The target is citrate synthase from Alcaligenaceae: MFKSDIGGGDADHISIRGYDLVEDLIDKRDFIDVLCLTVLGSFPDANQRRMINMFLVTAADHGLTPSALATRLTLHGAPESMQGAVAAGLLGAGSRYLGVVEYAARFLQQAAADFDGSDEDAEAMAAHAERVVAREREARRRIPGIGHPIHVDADPRSNKILAVATDCGYYGRHCRYVLALAGAASRVFGKPVPLNATGAKAAVLLDMHLTPEFGKGMTLIGRVAGLIAHVIEEREQPISQALWDVASGKRNAG

The starting design is a 65-residue minibinder: GKEYLREIALQIIAALIRMYQDFLENDEDEELLYRLYEIQKVARNEDVTEEELEEVLRILLRTYF

Computed backbone of the complex, before any changes:
């Protein structure tokens, strides 16, 4: 007999992971509780809830990004379809735009796993991180999660993320290692290379014992809020026609 | 008008700058980021023309999208 462990119930009630929607969840649990229950199988404790909420907040909206423009342009062609517009905005969630935390987490997970020293041996960790930086530099690849190409000061977003994670008890091996990577890159390139928000989120995610795929999931969930806002704003203050007129004039001239 | 196009261009440029600052895959991405700062200077110039802002938007759409 097929049985999904996520949703269930019968003709008279609905359940999620065995909790009754009406009696146990509605007006008793918040959205983060139910998100964790559905995706992870259990309710979060206060620290886990706090960190997952932060991931969602940081993803909510980043302005007129490629995803936002895809949403607005799709709405322009199909004004009746909010769901199609939002879906179009999410389709670009590869390694670059909405998927960068997943990509960074996969890199960090492997790099930290290859280090077989003690988490407390900062010198050995720094030496290992330098070898990883040198390897990636030789391959002409950038390391996801570290670097700010124009300004070399600290990223205040990463500082805040790590401070909250420390307060929640999630500052562990991956947080130490990603900071070692940033320090190593600074030494190898001869200039400051700070930990950025992507790297901080990736490290905290792994130290929470959550998967890189879960990190991508949180980014998608958070961004839907922003994409819905872009649909509403596009209807009230459209920009798609102006972008089309600019693009069409260039194409017509050519 | 001109200020409408400027606002759209600046909003797109700011979003792209943030995205590239959060993730560079290679040296070509860094070069694309430096171009965004140069394009931003053009869009911010108070003497910029509407035609120049249209060209800014074309460059953004062609290069970054």
């Amino acid at each position: 007999m097929f049985k999904s462990d996520i949703g269930g119930g019968d003709a008279d009630h609905i359940s999620i992971r065995g909790y009754d929607l009406v009696e146990d969840l509605i007006d008793k649990r918040d959205f983060i509780d139910v998100l964790c229950l559905t995706v992870l199988g259990s309710f979060p404790d206060a620290n886990q809830r706090r960190m997952i909420n932060m991931f969602l907040v940081t993803a909510a909206d980043h302005g007129l990004t490629p995803s936002a423009l895809a949403t607005r342009l799709t709405l322009h062609g199909a004004p009746e379809s909010m769901q199609g517009a939002v879906a179009a905005g999410l389709l670009g969630a590869g390694s670059r735009y909405l998927g960068v935390v997943e990509y960074a987490a996969r890199f960090l997970q492997q790099a930290a796993a290859d280090f077989d020293g003690s988490d407390e041996d900062a010198e050995a960790m720094a030496a290992h991180a330098e070898r990883v930086v040198a390897r990636e530099r030789e391959a002409r690849r950038r390391i996801p999660g570290i670097g700010h190409p124009i300004h070399v000061d600290a990223d205040p977003r990463s500082n805040k993320i790590l401070a909250v994670a420390t307060d929640c008890g999630y500052y562990g091996r991956h947080c130490r290692y990603v900071l070692a990577l940033a320090g190593a890159a600074s030494r190898v390139f001869g200039k400051p290379v700070p930990l950025n928000a992507t790297g901080a989120k990736a490290a905290v995610l792994l130290d929470m014992h959550l998967t890189p795929e879960f990190g991508k999931g949180m980014t998608l969930i958070g961004r839907v809020a922003g994409l819905i806002a872009h649909v509403i704003e596009e209807r009230e203050q459209p920009i798609s026609q102006a972008l089309w007129d600019v693009a069409s004039g260039k194409r017509n001239a050519g | 008008g001109k200020e409408y196009l400027r606002e759209i261009a600046l909003q797109i440029i700011a979003a792209l700058i943030r995205m590239y600052q959060d993730f560079l895959e290679n040296d070509e991405d860094e070069e694309l980021l430096y171009r965004l700062y140069e394009i931003q200077k053009v869009a911010r110039n108070e003497d910029v023309t509407e035609e120049e802002l249209e060209e800014v938007l074309r460059i953004l759409l062609r290069t970054y999208f």

The binder's first helix lies across target L64, T65, P66 and L69. The following loop and second helix meet target R96, V100, R142 and I150, while the third helix rests against target V246. All structures and binding outcomes here are computational estimates, and none has been measured. Each design adds swaps to the current lead, initially the starting sequence.

## Design 1

With Q to R at position 11, I to R at 12, L to P at 16 and E to F at 54, the binder is predicted to fall far short of the current lead. No reliable pose emerges. Binder I12 had touched target L64 and L69, an unpromising setting for a charge, and proline may disrupt the first helix.

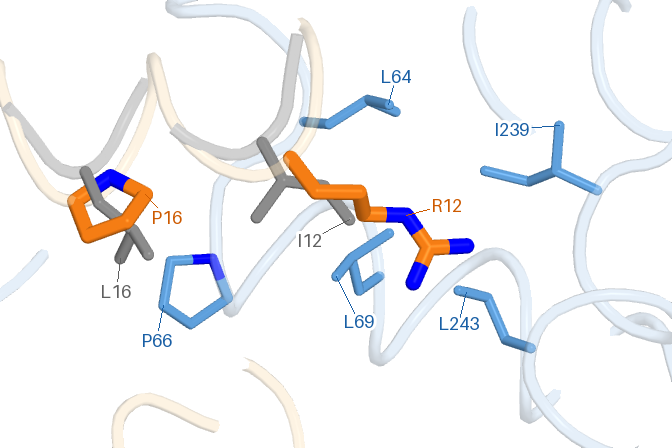
Swaps I to R at 12 and L to P at 16, overlaid on the earlier pose, with old side chains gray, new ones orange and target residues including L64, P66 and L69 blue. Dashes in these pictures mark polar contacts in a single prediction; the text goes by what most predictions agree on, which may be fewer bonds.

## Design 2

Swapping I to K at position 12 and R to Q at 62 greatly loosens the predicted grip, leaving the binder's placement uncertain. Binder R62 had no lasting target contact, so suspicion again falls on charge at position 12.

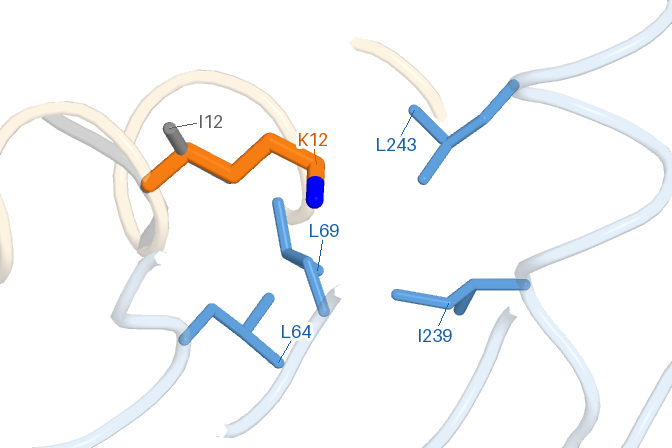
I to K at 12, overlaid on the earlier pose beside target L64 and L69.

## Design 3

With Q to I at position 11 and L to P at 33, binding is expected to be far worse. Binder Q11 had met target L64, and binder L33 target P149 and I150. The variant has no dependable pose, possibly because proline distorts the second helix.

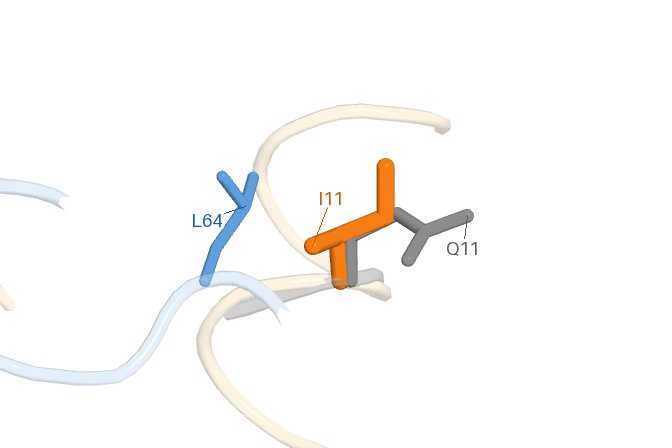
Q to I at 11, overlaid on the earlier pose beside target L64.

## Design 4

Carrying M to E at position 19, E to R at 31, L to I at 60 and F to L at 65, the binder is predicted to outperform the current lead, which it replaces. Binder E19 keeps contact with target Y97 but leaves T65 and P66, while binder L65 retains target P66 and L69. Binder Y20 now also reaches target Y97. Positions 31 and 60 make no steady contact before or after. Rearranged packing may help, but no single swap can take the credit.

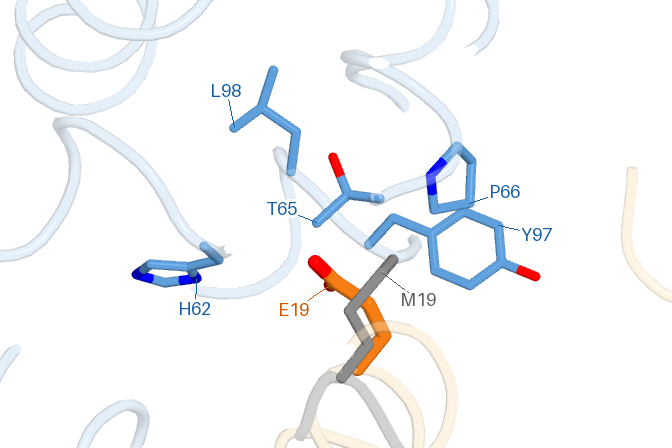
M to E at 19, near target T65, P66 and Y97.

## Design 5

After D to E at position 27 and L to R at 57, the modelled grip loosens sharply, and no trustworthy pose remains. Binder D27 had formed salt bridges with target R140 and R142, and binder L57 had leaned on target V246. Glutamate preserves the charge, making arginine at a hydrophobic contact the likelier problem.

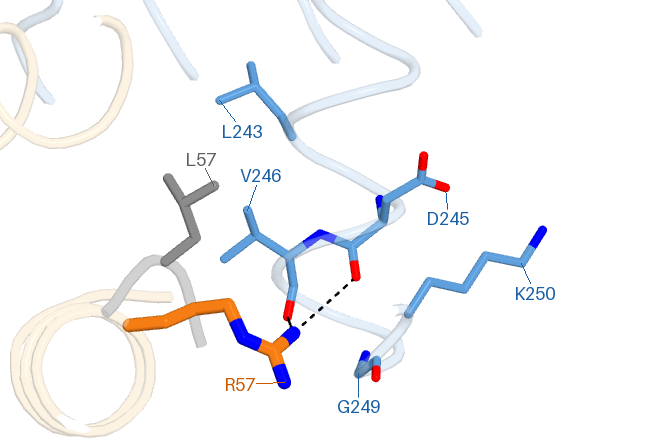
L to R at 57, near target L243, V246 and K250.

## Design 6

With E to I at position 19, Y to I at 20, L to E at 57 and L to Y at 61, predicted binding is far weaker and the pose unresolved. The original residues at 19 and 20 had touched target Y97, and those at 57 and 61 target V246 and A247. Charge at 57 is again a suspect, though not an isolated one.

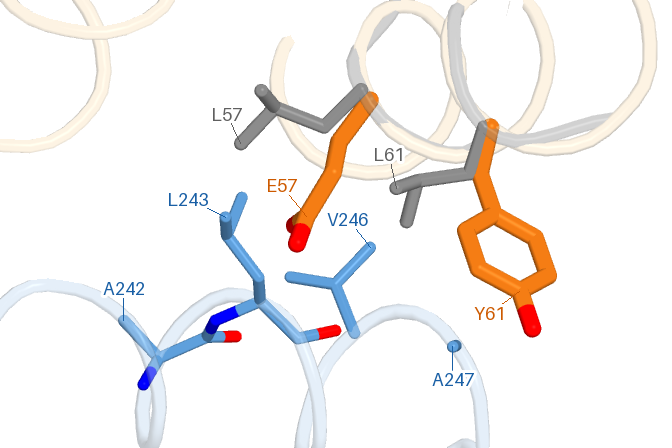
L to Y at 61 and L to E at 57, overlaid on the earlier pose near target V246 and A247.

## Design 7

Given Y to F at position 4 and D to L at 22, the binder is predicted to underperform the current lead. Binder F4 touches target I239 but lacks the hydroxyl that bonded to the P238 backbone. Binder L22 rests on target N196 and cannot keep the salt bridge to R157. New hydrogen bonds elsewhere apparently do not compensate.

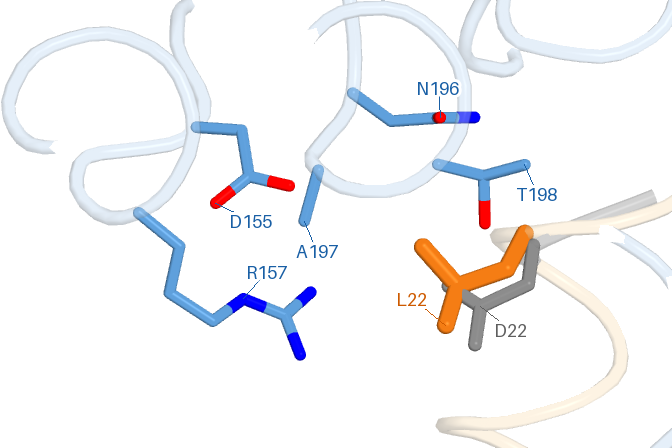
D to L at 22, near target R157 and N196.

## Design 8

Swapping A to N at position 15 and L to I at 16 makes the computed grip much looser. Binder N15 keeps alanine's contacts, adding target G63 and a hydrogen bond to the L64 backbone, and binder I16 still meets target P66. Binder E25 loses its salt bridge to target R96, but the contacts hardly explain so large a decline.

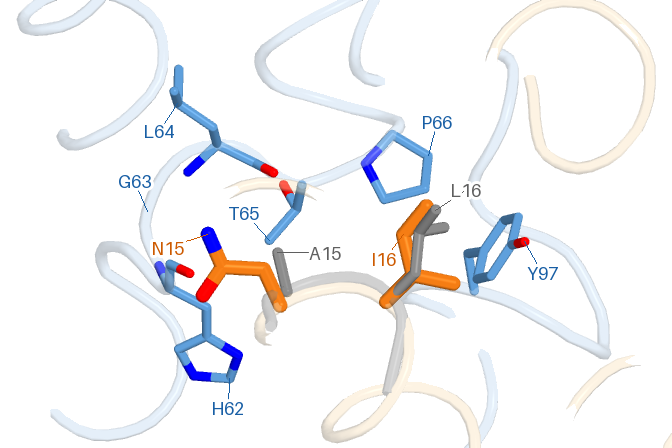
A to N at 15 and L to I at 16, beside target G63, L64, T65 and P66.

## Design 9

With F to W at position 23 and E to R at 54, expected binding is about the same, and neither swap is kept. Binder W23 covers more of the target around V100 and bonds to the S95 backbone. Position 54 trades a salt bridge with target R251 for a hydrogen bond to the K250 backbone. Gains and losses may cancel.

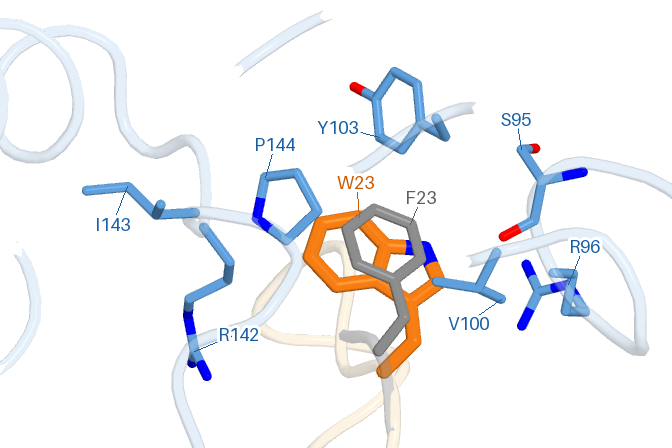
F to W at 23, among target S95, V100, Y103 and P144.

## Design 10

With E to N at position 19 and F to V at 23, the binder is predicted to trail the current lead. Binder N19 adds a hydrogen bond to the target R96 backbone. Binder V23 keeps target V100 but loses Y103 and P144, perhaps a costly loss for a side chain that offers no polar interaction in return.

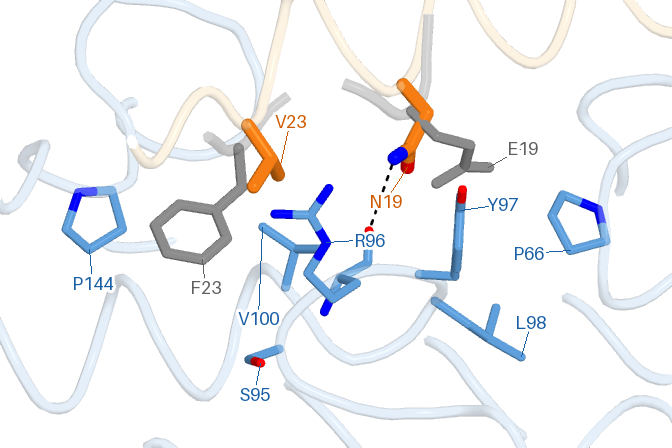
F to V at 23 and E to N at 19, near target R96, Y97 and V100.

## Design 11

After F to D at position 23 and E to R at 25, the predicted grip tightens, and this design becomes the current lead. Binder D23 gives up aromatic packing but keeps target V100, and takes over the salt bridge to target R96 from position 25. Binder R25 hydrogen-bonds to target S95, touches Y103 and preserves the backbone pairing with R142. The swaps may be complementary, with aspartate offsetting the new positive charge beside target R96.

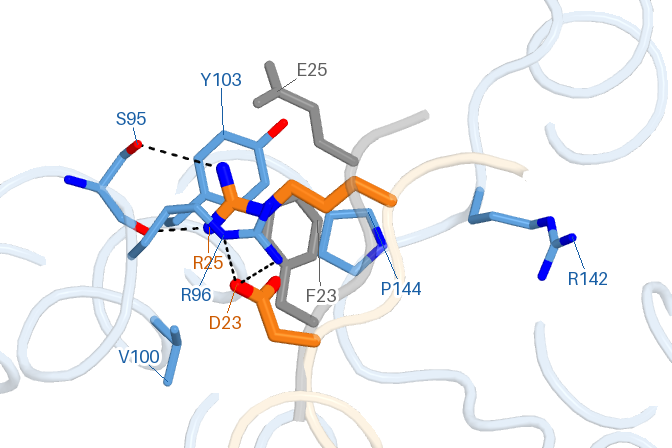
E to R at 25 and F to D at 23, near target S95, R96, Y103 and R142.

## Design 12

With Y to F at position 4, Q to M at 21, D to L at 27 and E to R at 54, predicted binding is roughly unchanged, so the current lead stays. The hydrogen bond to target P238 and position 27's salt bridge to target R142 disappear, while binder M21 gains packing against target H148 and H151. Tolerance of F4 here suggests that losing D22 mattered more in design 7.

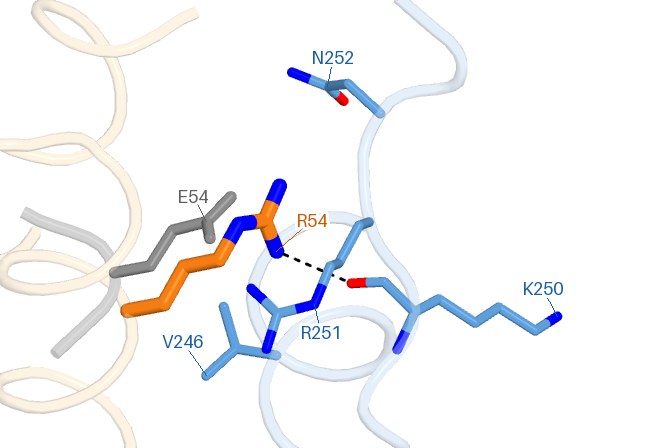
E to R at 54, near target V246, K250 and R251.

## Design 13

Bearing A to W at position 15 and E to K at 54, the binder is predicted to perform far below the current lead. Binder K54 touches target V246, while binder W15 leaves target L64 and spreads over T65, P66 and Y97. The pose shifts, separating binder L16 from target P66. Together with design 8, this suggests little room at position 15.

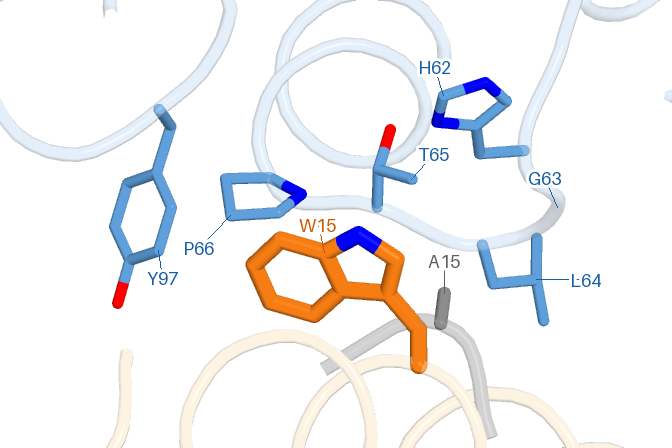
A to W at 15, beside target L64, T65, P66 and Y97.

## Design 14

Swapping E to A at position 19 and R to I at 25 loosens the modelled grip. Binder A19 no longer reaches target Y97. Binder I25 does, but loses the hydrogen bonds to target S95 and R142. Neighbouring salt bridges to target R96 and R142 also vanish, suggesting that these polar contacts depend on one another.

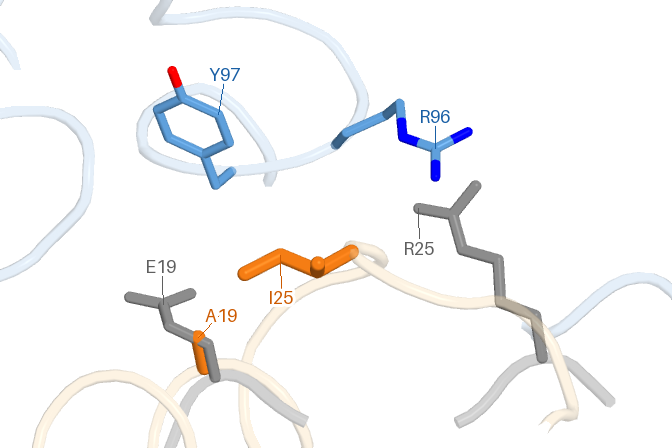
R to I at 25 and E to A at 19, near target R96 and Y97, with the old binder overlaid on the new pose.

## Design 15

With D to N at position 23 and L to M at 61, the binder is expected to bind better, and both swaps are kept. Binder N23 exchanges the salt bridge for hydrogen bonds to the backbones of target S95 and R96, although binder R25 loses its bonds to S95. Binder M61 reaches target V246 as well as A247, and binder L16 and Y20 gain contact with target Y97. Either swap could account for the improvement.

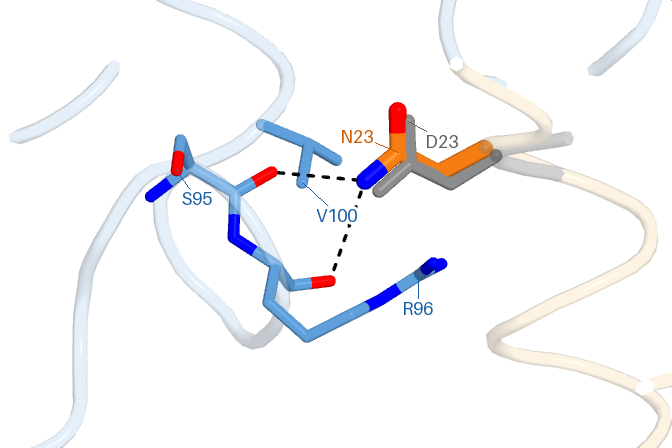
D to N at 23, beside target S95, R96 and V100.

## What the predictions favor

Design 15 is the best overall, with a confidently modelled interface and far better predicted binding than the start: GKEYLREIALQIIAALIREYQDNLRNDEDERLLYRLYEIQKVARNEDVTEEELEEVLRIIMRTYL

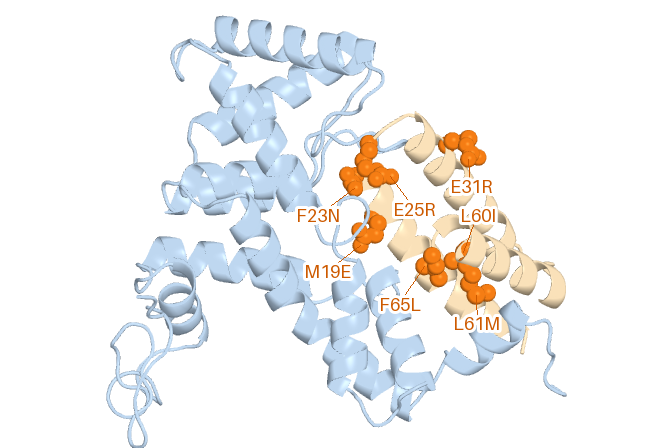
The final complex, with the target pale blue, the binder pale orange and side chains that differ from the start as orange spheres.

The predictions favor a first helix with hydrophobic I12 and L16 and a small A15 against target L64, T65, P66 and L69. Further along, binder E19 and Y20 meet target Y97, and an acid at 22 pairs with target R157. In the loop, the favored combination is polar: N23 bonds to the backbone of target S95 and R96, with R25 alongside. Binder acids at 27, 29 and 30 face target R96, R140 and R142, though the one at 27 appears replaceable. On the third helix, nonpolar L57 and M61 suit target V246 and A247, while position 54 seems more permissive.

Because swaps always came in groups, these preferences remain inferences. They argue against charge at 12 or 57, larger side chains at 15, nonpolar replacements at 22 or 25, and proline within the helices.